The target was human spectrin beta chain, non-erythrocytic 5 (SPTBN5): TPTMEGSLEFKQHLLPGGRQPSSSSWDSCRGNLQGSSLSLFLDERMAAEKVASIALLDLTGARCERLRGRHGRKHTFSLRLTSGAEILFAAPSEEQAESWWRALGSTAA

The starting binder was a 122-residue nanobody (VHH): EVQVVESGGGLVQPGGSLRLSCAASGFSLSTSGVGMGWYRQAPGNQHERVAIITSGGYTNYPDSVKGRFTISRDNAKNTGYLQMNSLKSEDTAVYYCATRVDYTFSAFWDYWGQGTQVTVSS

In silico complex, binder last:
């Protein structure tokens, strides 16, 4: 199972159950894909120490879709979890967005 | 019903201090996997993260508040806190408490409070 790691911006688009969050904005993180889990960390120290993530997303049954510069960012993709939650991600470049999209799509099956 | 309610906001002069509280109900802050964060939003701006505390006690702050703000929690009172020192006019915002109840099922933040206003003005 591939390991992928890198900088992302993320935005909570939908909460579990498909509910709208009371507020939603882009924030920065470092993503770490291991097996079927995507961990998000707020900084390099948190990621390196692996003490705790701000989110641990189970990709089993999830769907990943490339977006075309929506929601005020370029190089975006979405991740829809079986819970109904949806998180938007933006990568620093189109190449990185494609890499994330491919890695997440192959894991979500 | 799971909810969090912020309090402690108000008007304060530059250089002053405030302590915000985030009272939790419907769940326990001591539960493994529960995290808490504070965000703020000024008119016309996006939400800005100002503090996060993980279930293991790890804290994170952006440079804009590092050294001035401290997040903590008191599990006996089921309440989280944001101590804000050396306040500046740019800290003026509505402050929101957010919580992640179970990291294995969730998006980033499961529940958000309604916010408390902090105004830093002479």
């Amino acid at each position: 199972t591939p390991t992928m790691e890198g900088s992302l911006e993320f935005k909570q688009h939908l909460l579990p159950g498909g509910r709208q969050p009371s507020s939603s904005s882009w924030d920065s993180c470092r993503g770490n894909l291991q097996g079927s889990s995507l961990s998000l960390f707020l900084d390099e120290r948190m990621a390196a120490e692996k003490v705790a993530s701000i989110a641990l997303l189970d990709l089993t049954g999830a769907r990943c879709e490339r977006l075309r510069g929506r929601h005020g960012r370029k190089h975006t993709f979405s991740l829809r979890l079986t819970s109904g939650a949806e998180i938007l991600f933006a990568a620093p470049s189109e190449e990185q967005a494609e890499s994330w999209w491919r890695a997440l799509g192959s894991t979500a099956a | 019903e799971v909810q969090v309610v912020e309090s402690g906001g108000g008007l304060v002069q530059p250089g002053g201090s405030l302590r915000l509280s985030c009272a939790a109900s419907g769940f326990s802050l001591s539960t493994s996997g529960v995290g808490m964060g504070w965000y703020r939003q000024a008119p016309g701006n996006q939400h800005e993260r100002v503090a996060i505390i993980t279930s293991g006690g790890y804290t994170n702050y952006p440079d804009s508040v590092k050294g001035r703000f401290t997040i903590s929690r008191d599990n006996a009172k089921n309440t989280g806190y944001l101590q804000m020192n050396s306040l500046k006019s740019e800290d003026t915002a509505v402050y929101y408490c957010a919580t992640r109840v179970d990291y294995t099922f969730s998006a980033f933040w499961d529940y958000w409070g309604q916010g408390t206003q902090v105004t830093v003005s002479s």

The modelled site combined hydrophobic strand residues of the target (Phe10, Leu40, Ile54, Ala55, Leu56, Ile87) with polar ones (Gln12, Asp27, Asp58). Target loops contributed Pro16, Arg19, Leu42, Ala52 and Ser83. Numbering is sequential along each chain rather than by an antibody scheme. All structures were predicted, and the binding outcomes were computed from them, not measured.

## Variant 1: CDR3

With Arg100Tyr/Ala107Phe/Phe108Leu/Asp110Met, the binder ended up with worse predicted binding than the starting design. The mutations removed two charges from CDR3 and made it more hydrophobic. Neither design could be placed reliably on the target, so contacts could not explain the decline, and the starting sequence was retained.

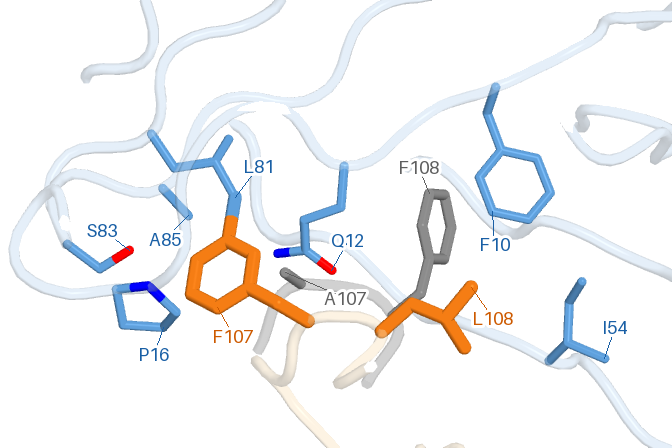
Binder mutations Ala107Phe/Phe108Leu are shown with target Phe10, Gln12 and Pro16, with old side chains gray, new ones orange and target residues blue. Throughout, dashed lines are the polar contacts of just the one model drawn; the text counts only contacts that most of the models share.

## Variant 2: CDR2 and CDR3

Asn60Val/Ala107Leu/Asp110Ser amounted to a predicted setback against the starting design. Two branched hydrophobic side chains were introduced and an acid was removed, but the binding geometry remained too uncertain to interpret. The mutations were dropped.

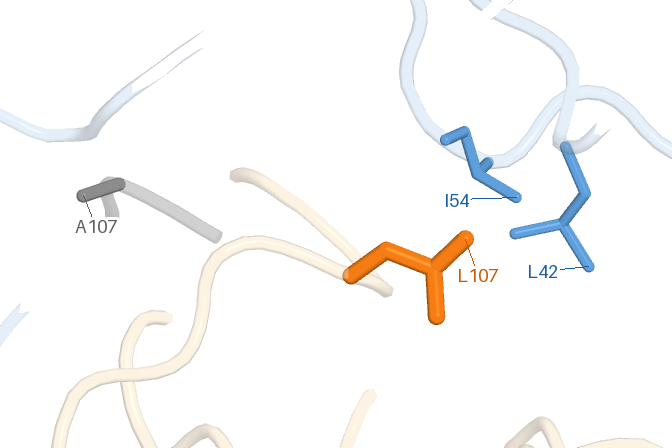
Binder mutation Ala107Leu is shown with target Leu42 and Ile54, the old binder superimposed on the new pose.

## Variant 3: CDR3

Introducing Val101Gly/Tyr103Phe/Thr104Ser/Phe108Ile greatly increased predicted affinity over the starting design. A defined interface emerged, in which binder Ile108 lay against target Phe10, Leu40, Ala55 and Ile87 and formed a backbone hydrogen bond to target Gln12. Binder Ser104 only grazed target Leu56, while binder Gly101 and Phe103 made no consistent contact.

Isoleucine may have fitted this hydrophobic patch better than the larger phenylalanine ring, although glycine could also have allowed a new loop shape. The effects were not separated, and all four mutations were carried forward.

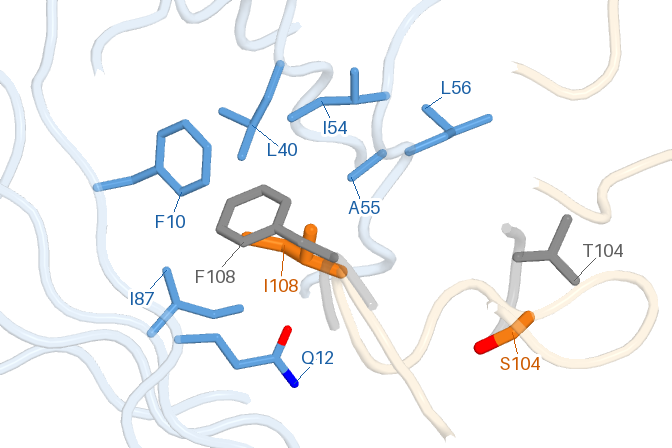
Binder mutations Thr104Ser/Phe108Ile are shown with target Phe10, Leu40, Ala55, Leu56 and Ile87.

## Variant 4: Position 107

By the model's reckoning, the Ala107Ile variant was a far weaker binder than the best design so far. Binder Ala107 had rested on target Pro16, whereas isoleucine left the complex without a reliable arrangement. A bulky side chain branching close to the backbone may have kept CDR3 from seating properly. Alanine was retained.

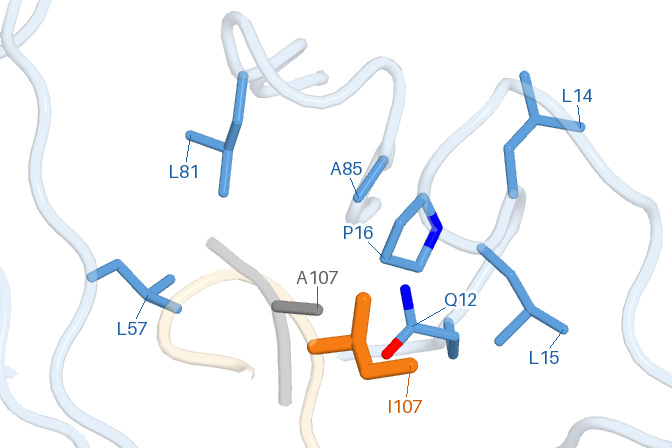
Binder mutation Ala107Ile is shown with target Gln12, Pro16, Leu57 and Leu81.

## Variant 5: CDR1 and CDR3

The Val34Met/Phe103Thr/Ser106His variant was expected to bind more avidly than the best design so far. Binder His106 kept serine's backbone hydrogen bond to target Ser83 and added packing against target Asp58 and Ser83. Binder Ile108 also gained contact with target Ile54.

The larger histidine plausibly covered surface that serine could not reach. Binder residues 34 and 103 had no steady contact before or after, but indirect contributions remained possible. All three mutations were kept.

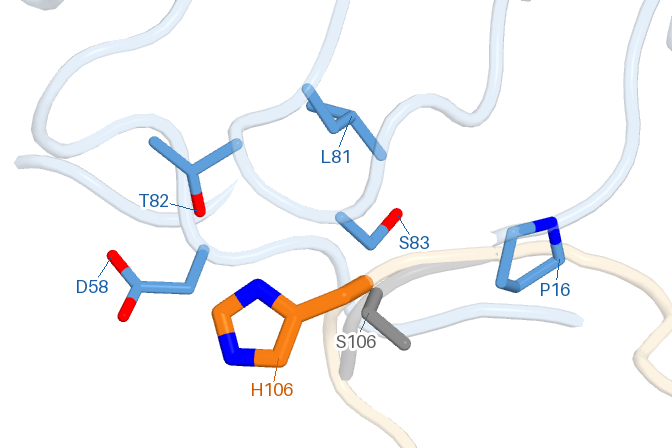
Binder mutation Ser106His is shown with target Pro16, Asp58 and Ser83.

## Variant 6: CDR2 and CDR3

The Ser55Leu/Gly56Val/His106Met/Tyr111Glu variant was predicted to bind about as strongly as the best design so far. Binder Val56 reached target Ala52, binder Glu111 formed a salt bridge with target Arg19, and binder Met106 reproduced histidine's contacts. Losses included the hydrogen bonds from binder His47 and Arg100 to target Ser25 and Ile54, respectively. Gains and losses may have cancelled, and the mutations were not adopted.

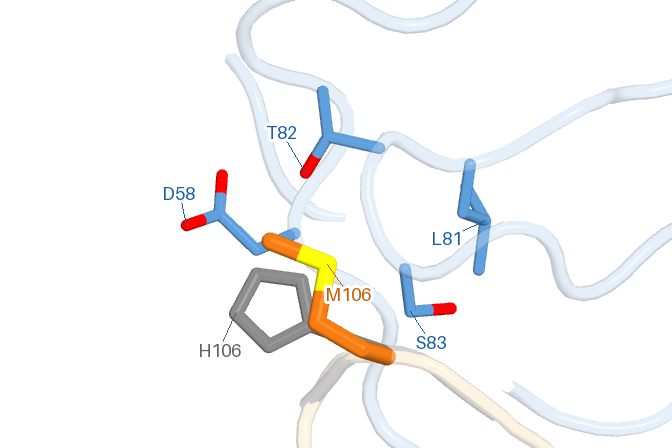
Binder mutation His106Met is shown with target Asp58, Leu81 and Ser83.

## Variant 7: CDR2 and CDR3

With Ser55Phe/Tyr58Val/Ala107Met/Trp109Leu, modelled binding ended up far worse, and the variant was discarded. No dependable pose remained. Previously, binder Tyr58 had covered target Val51 and Ala52, while binder Trp109 had contacted target Ile54 and made a backbone hydrogen bond to target Gln12. Shrinking these aromatics could have been costly, as could enlarging binder Ala107 again.

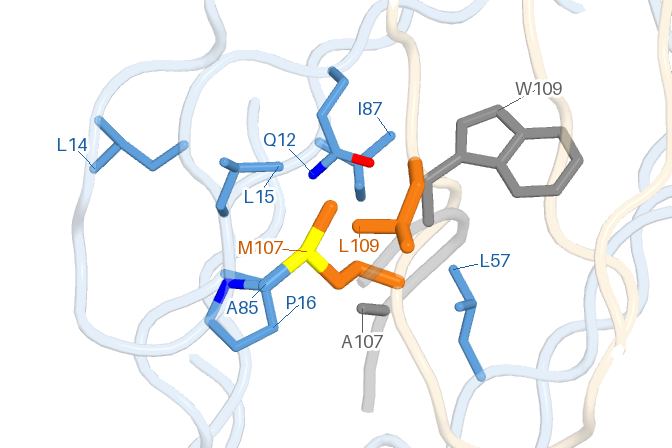
Binder mutations Ala107Met/Trp109Leu are shown with target Gln12, Leu14, Pro16 and Ile87.

## Variant 8: All three CDRs

Gly35Ser/Met36Val/Thr54Val/His106Arg yielded a slight predicted improvement and was carried forward. Binder Arg106 packed against target Pro16 instead of Asp58 and Ser83, while preserving the backbone hydrogen bond to Ser83. Binder Ile108 added packing with target Gln12.

Binder Val54 only brushed target Ala52, Ser53 and Ile54, where threonine had sat against Ala52, and neither CDR1 residue engaged the target steadily. These modest shifts did not identify a single cause.

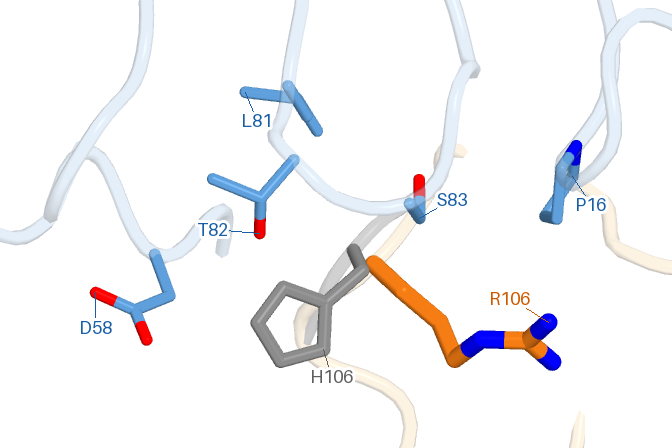
Binder mutation His106Arg is shown with target Pro16, Asp58 and Ser83.

## Variant 9: Positions 107 and 108

Introducing Ala107Trp/Ile108Tyr sharply decreased computed affinity. Binder Trp107 spread beyond target Pro16 to residues including Leu57, Leu81 and Ile87. However, binder Tyr108 lost isoleucine's contacts with target Leu40, Ala55 and Ile87, along with the backbone hydrogen bond to target Gln12.

Two adjacent large rings may have displaced the loop from the hydrophobic patch, a loss that tryptophan's broader contact apparently did not offset. Neither mutation was kept.

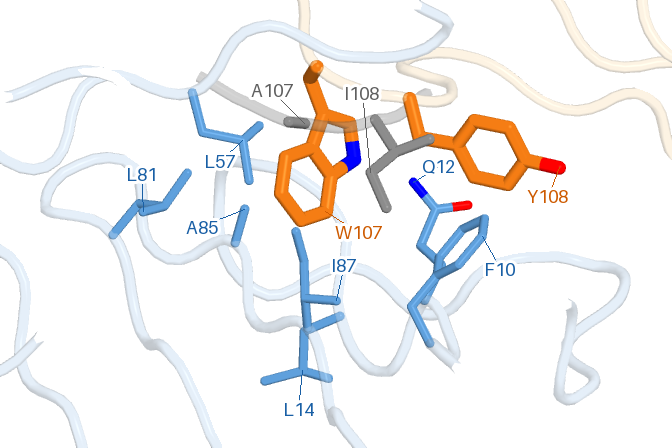
Binder mutations Ala107Trp/Ile108Tyr are shown with target Phe10, Gln12, Leu57, Leu81 and Ile87.

## Variant 10: Positions 35 and 106

The model rated Ser35Gly/Arg106His, a partial reversal of variant 8, a weaker binder than the best design so far. Binder His106 returned from target Pro16 to Asp58 and Ser83. Binder Arg100 lost its hydrogen bond to target Ile54, and binder Ile108 lost packing with target Gln12 and Ile54. This suggested that binder Ser35, Arg106 or both helped position CDR3, and both stayed.

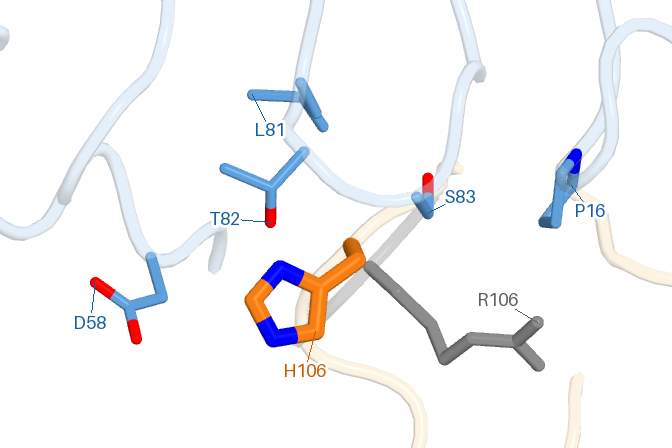
Binder mutation Arg106His is shown with target Pro16, Asp58 and Ser83.

## Variant 11: Position 52

The Ile52Leu variant was predicted to bind less strongly and was set aside. Binder Ile52 had spanned target Leu42 and Ile54, but leucine reached only Ile54. Binder Asn60 also lost contact with target Leu42, although some contacts formed elsewhere. Because the two side chains are isomers, the difference probably reflected branching and shape rather than size.

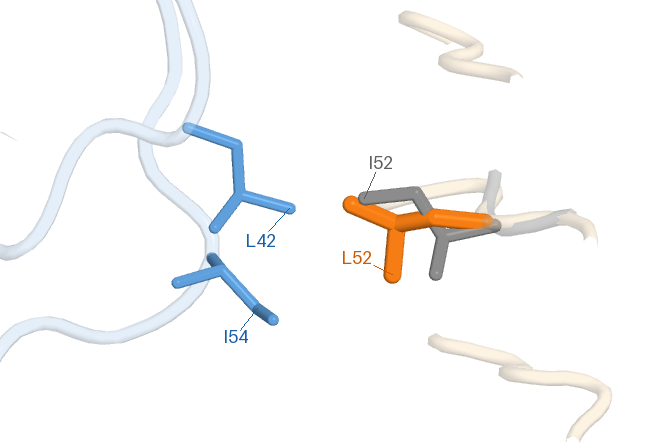
Binder mutation Ile52Leu is shown with target Leu42 and Ile54.

## Variant 12: CDR2 and CDR3

The Ser55Arg/Thr103Tyr/Ser104Thr/Phe105Tyr variant was expected to bind more tightly than the best design so far, and replaced it. Like phenylalanine, binder Tyr105 lay against target Leu56 and paired its backbone with that of target Asp58. Binder residues 55 and 103 still lacked stable contacts, and residue 104 remained marginal.

Binder Arg106 gained packing with target Ser83 but also approached the like-charged target Arg19. The contacts therefore did not clearly explain the gain.

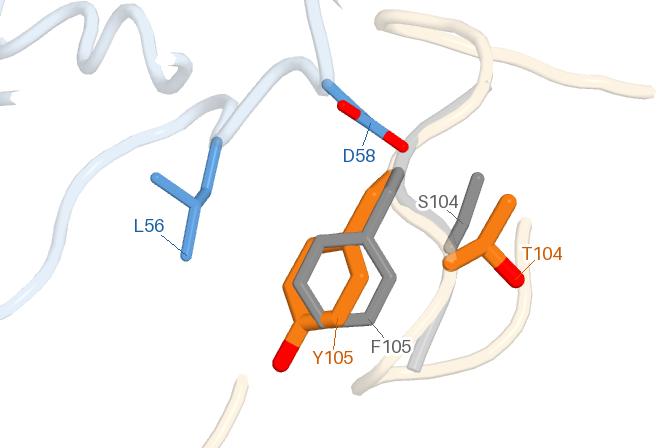
Binder mutations Ser104Thr/Phe105Tyr are shown with target Leu56 and Asp58.

## Variant 13: Position 100

With Arg100Glu, the binder ended up with far worse predicted binding. Binder Arg100 had hydrogen-bonded to the backbone of target Ile54, whereas glutamate found no steady partner. Binder Tyr105 also lost contact with target Leu56, and binder Arg49 with target Leu42. Being shorter, oppositely charged and unable to donate a hydrogen bond, the glutamate side chain presumably could not supply the same anchor. Arginine was retained.

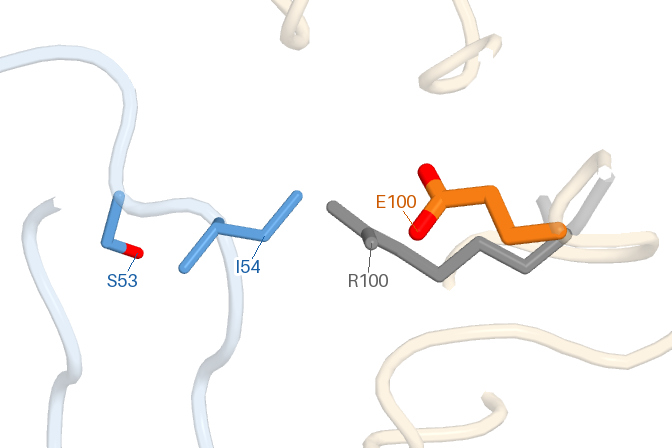
Binder mutation Arg100Glu is shown with target Ser53 and Ile54.

## Variant 14: Position 54

Val54Met was a roughly neutral change in computed binding. Valine had contacted target Ala52, and the longer methionine also reached target Met46 and Ile54. Meanwhile, binder Arg49 and Ile52 both lost packing with target Leu42, possibly offsetting that gain. The mutation was not adopted.

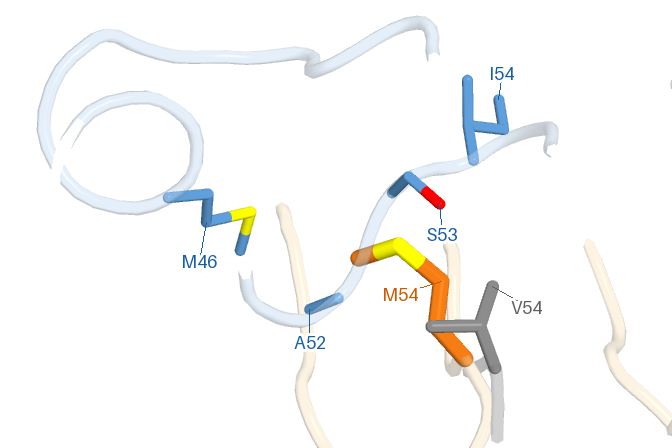
Binder mutation Val54Met is shown with target Met46, Ala52 and Ile54.

## Final design and target preferences

Variant 12 was the best overall, with a confidently modelled interface and far better predicted binding than the start: EVQVVESGGGLVQPGGSLRLSCAASGFSLSTSGMSVGWYRQAPGNQHERVAIIVRGGYTNYPDSVKGRFTISRDNAKNTGYLQMNSLKSEDTAVYYCATRGDYTYRAIWDYWGQGTQVTVSS

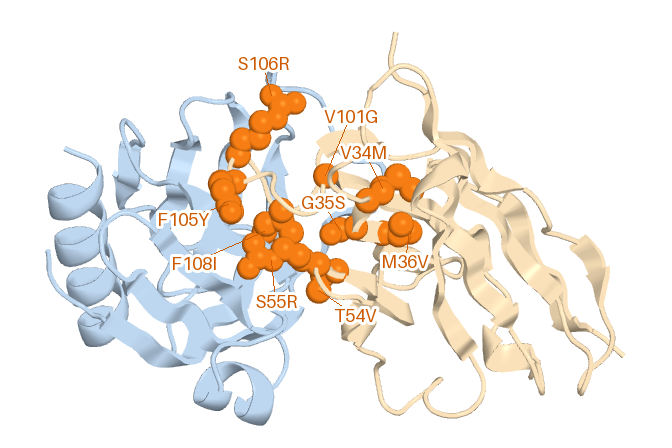
The final complex is shown with the target pale blue, the binder pale orange and side chains differing from the start as orange spheres.

Binder residues 105–110 carried much of the interface, combining packing with backbone hydrogen bonds to target Asp58, Ser83, Gln12 and Arg19. Binder Asp110 and Arg49 formed salt bridges with target Arg19 and Asp27, respectively, and binder framework residue Trp112 covered target Leu15 and Pro21 through Ser23.

The predictions favored a branched aliphatic side chain, isoleucine, at binder position 108 for the target patch of Phe10, Leu40, Ala55 and Ile87, although it was never tested alone. Single mutations supported a small alanine at binder position 107 beside target Pro16, arginine at 100 as a long donor to the target Ile54 backbone, and isoleucine at 52 across target Leu42 and Ile54. Binder position 105 accommodated either phenylalanine or tyrosine, position 106 kept its backbone bond with several side chains, and position 54 tolerated valine or methionine.

The predictions disfavored enlarging binder Ala107, reversing the charge at position 100 and moving the branch at position 52. They also argued against adding contacts at the expense of these anchors.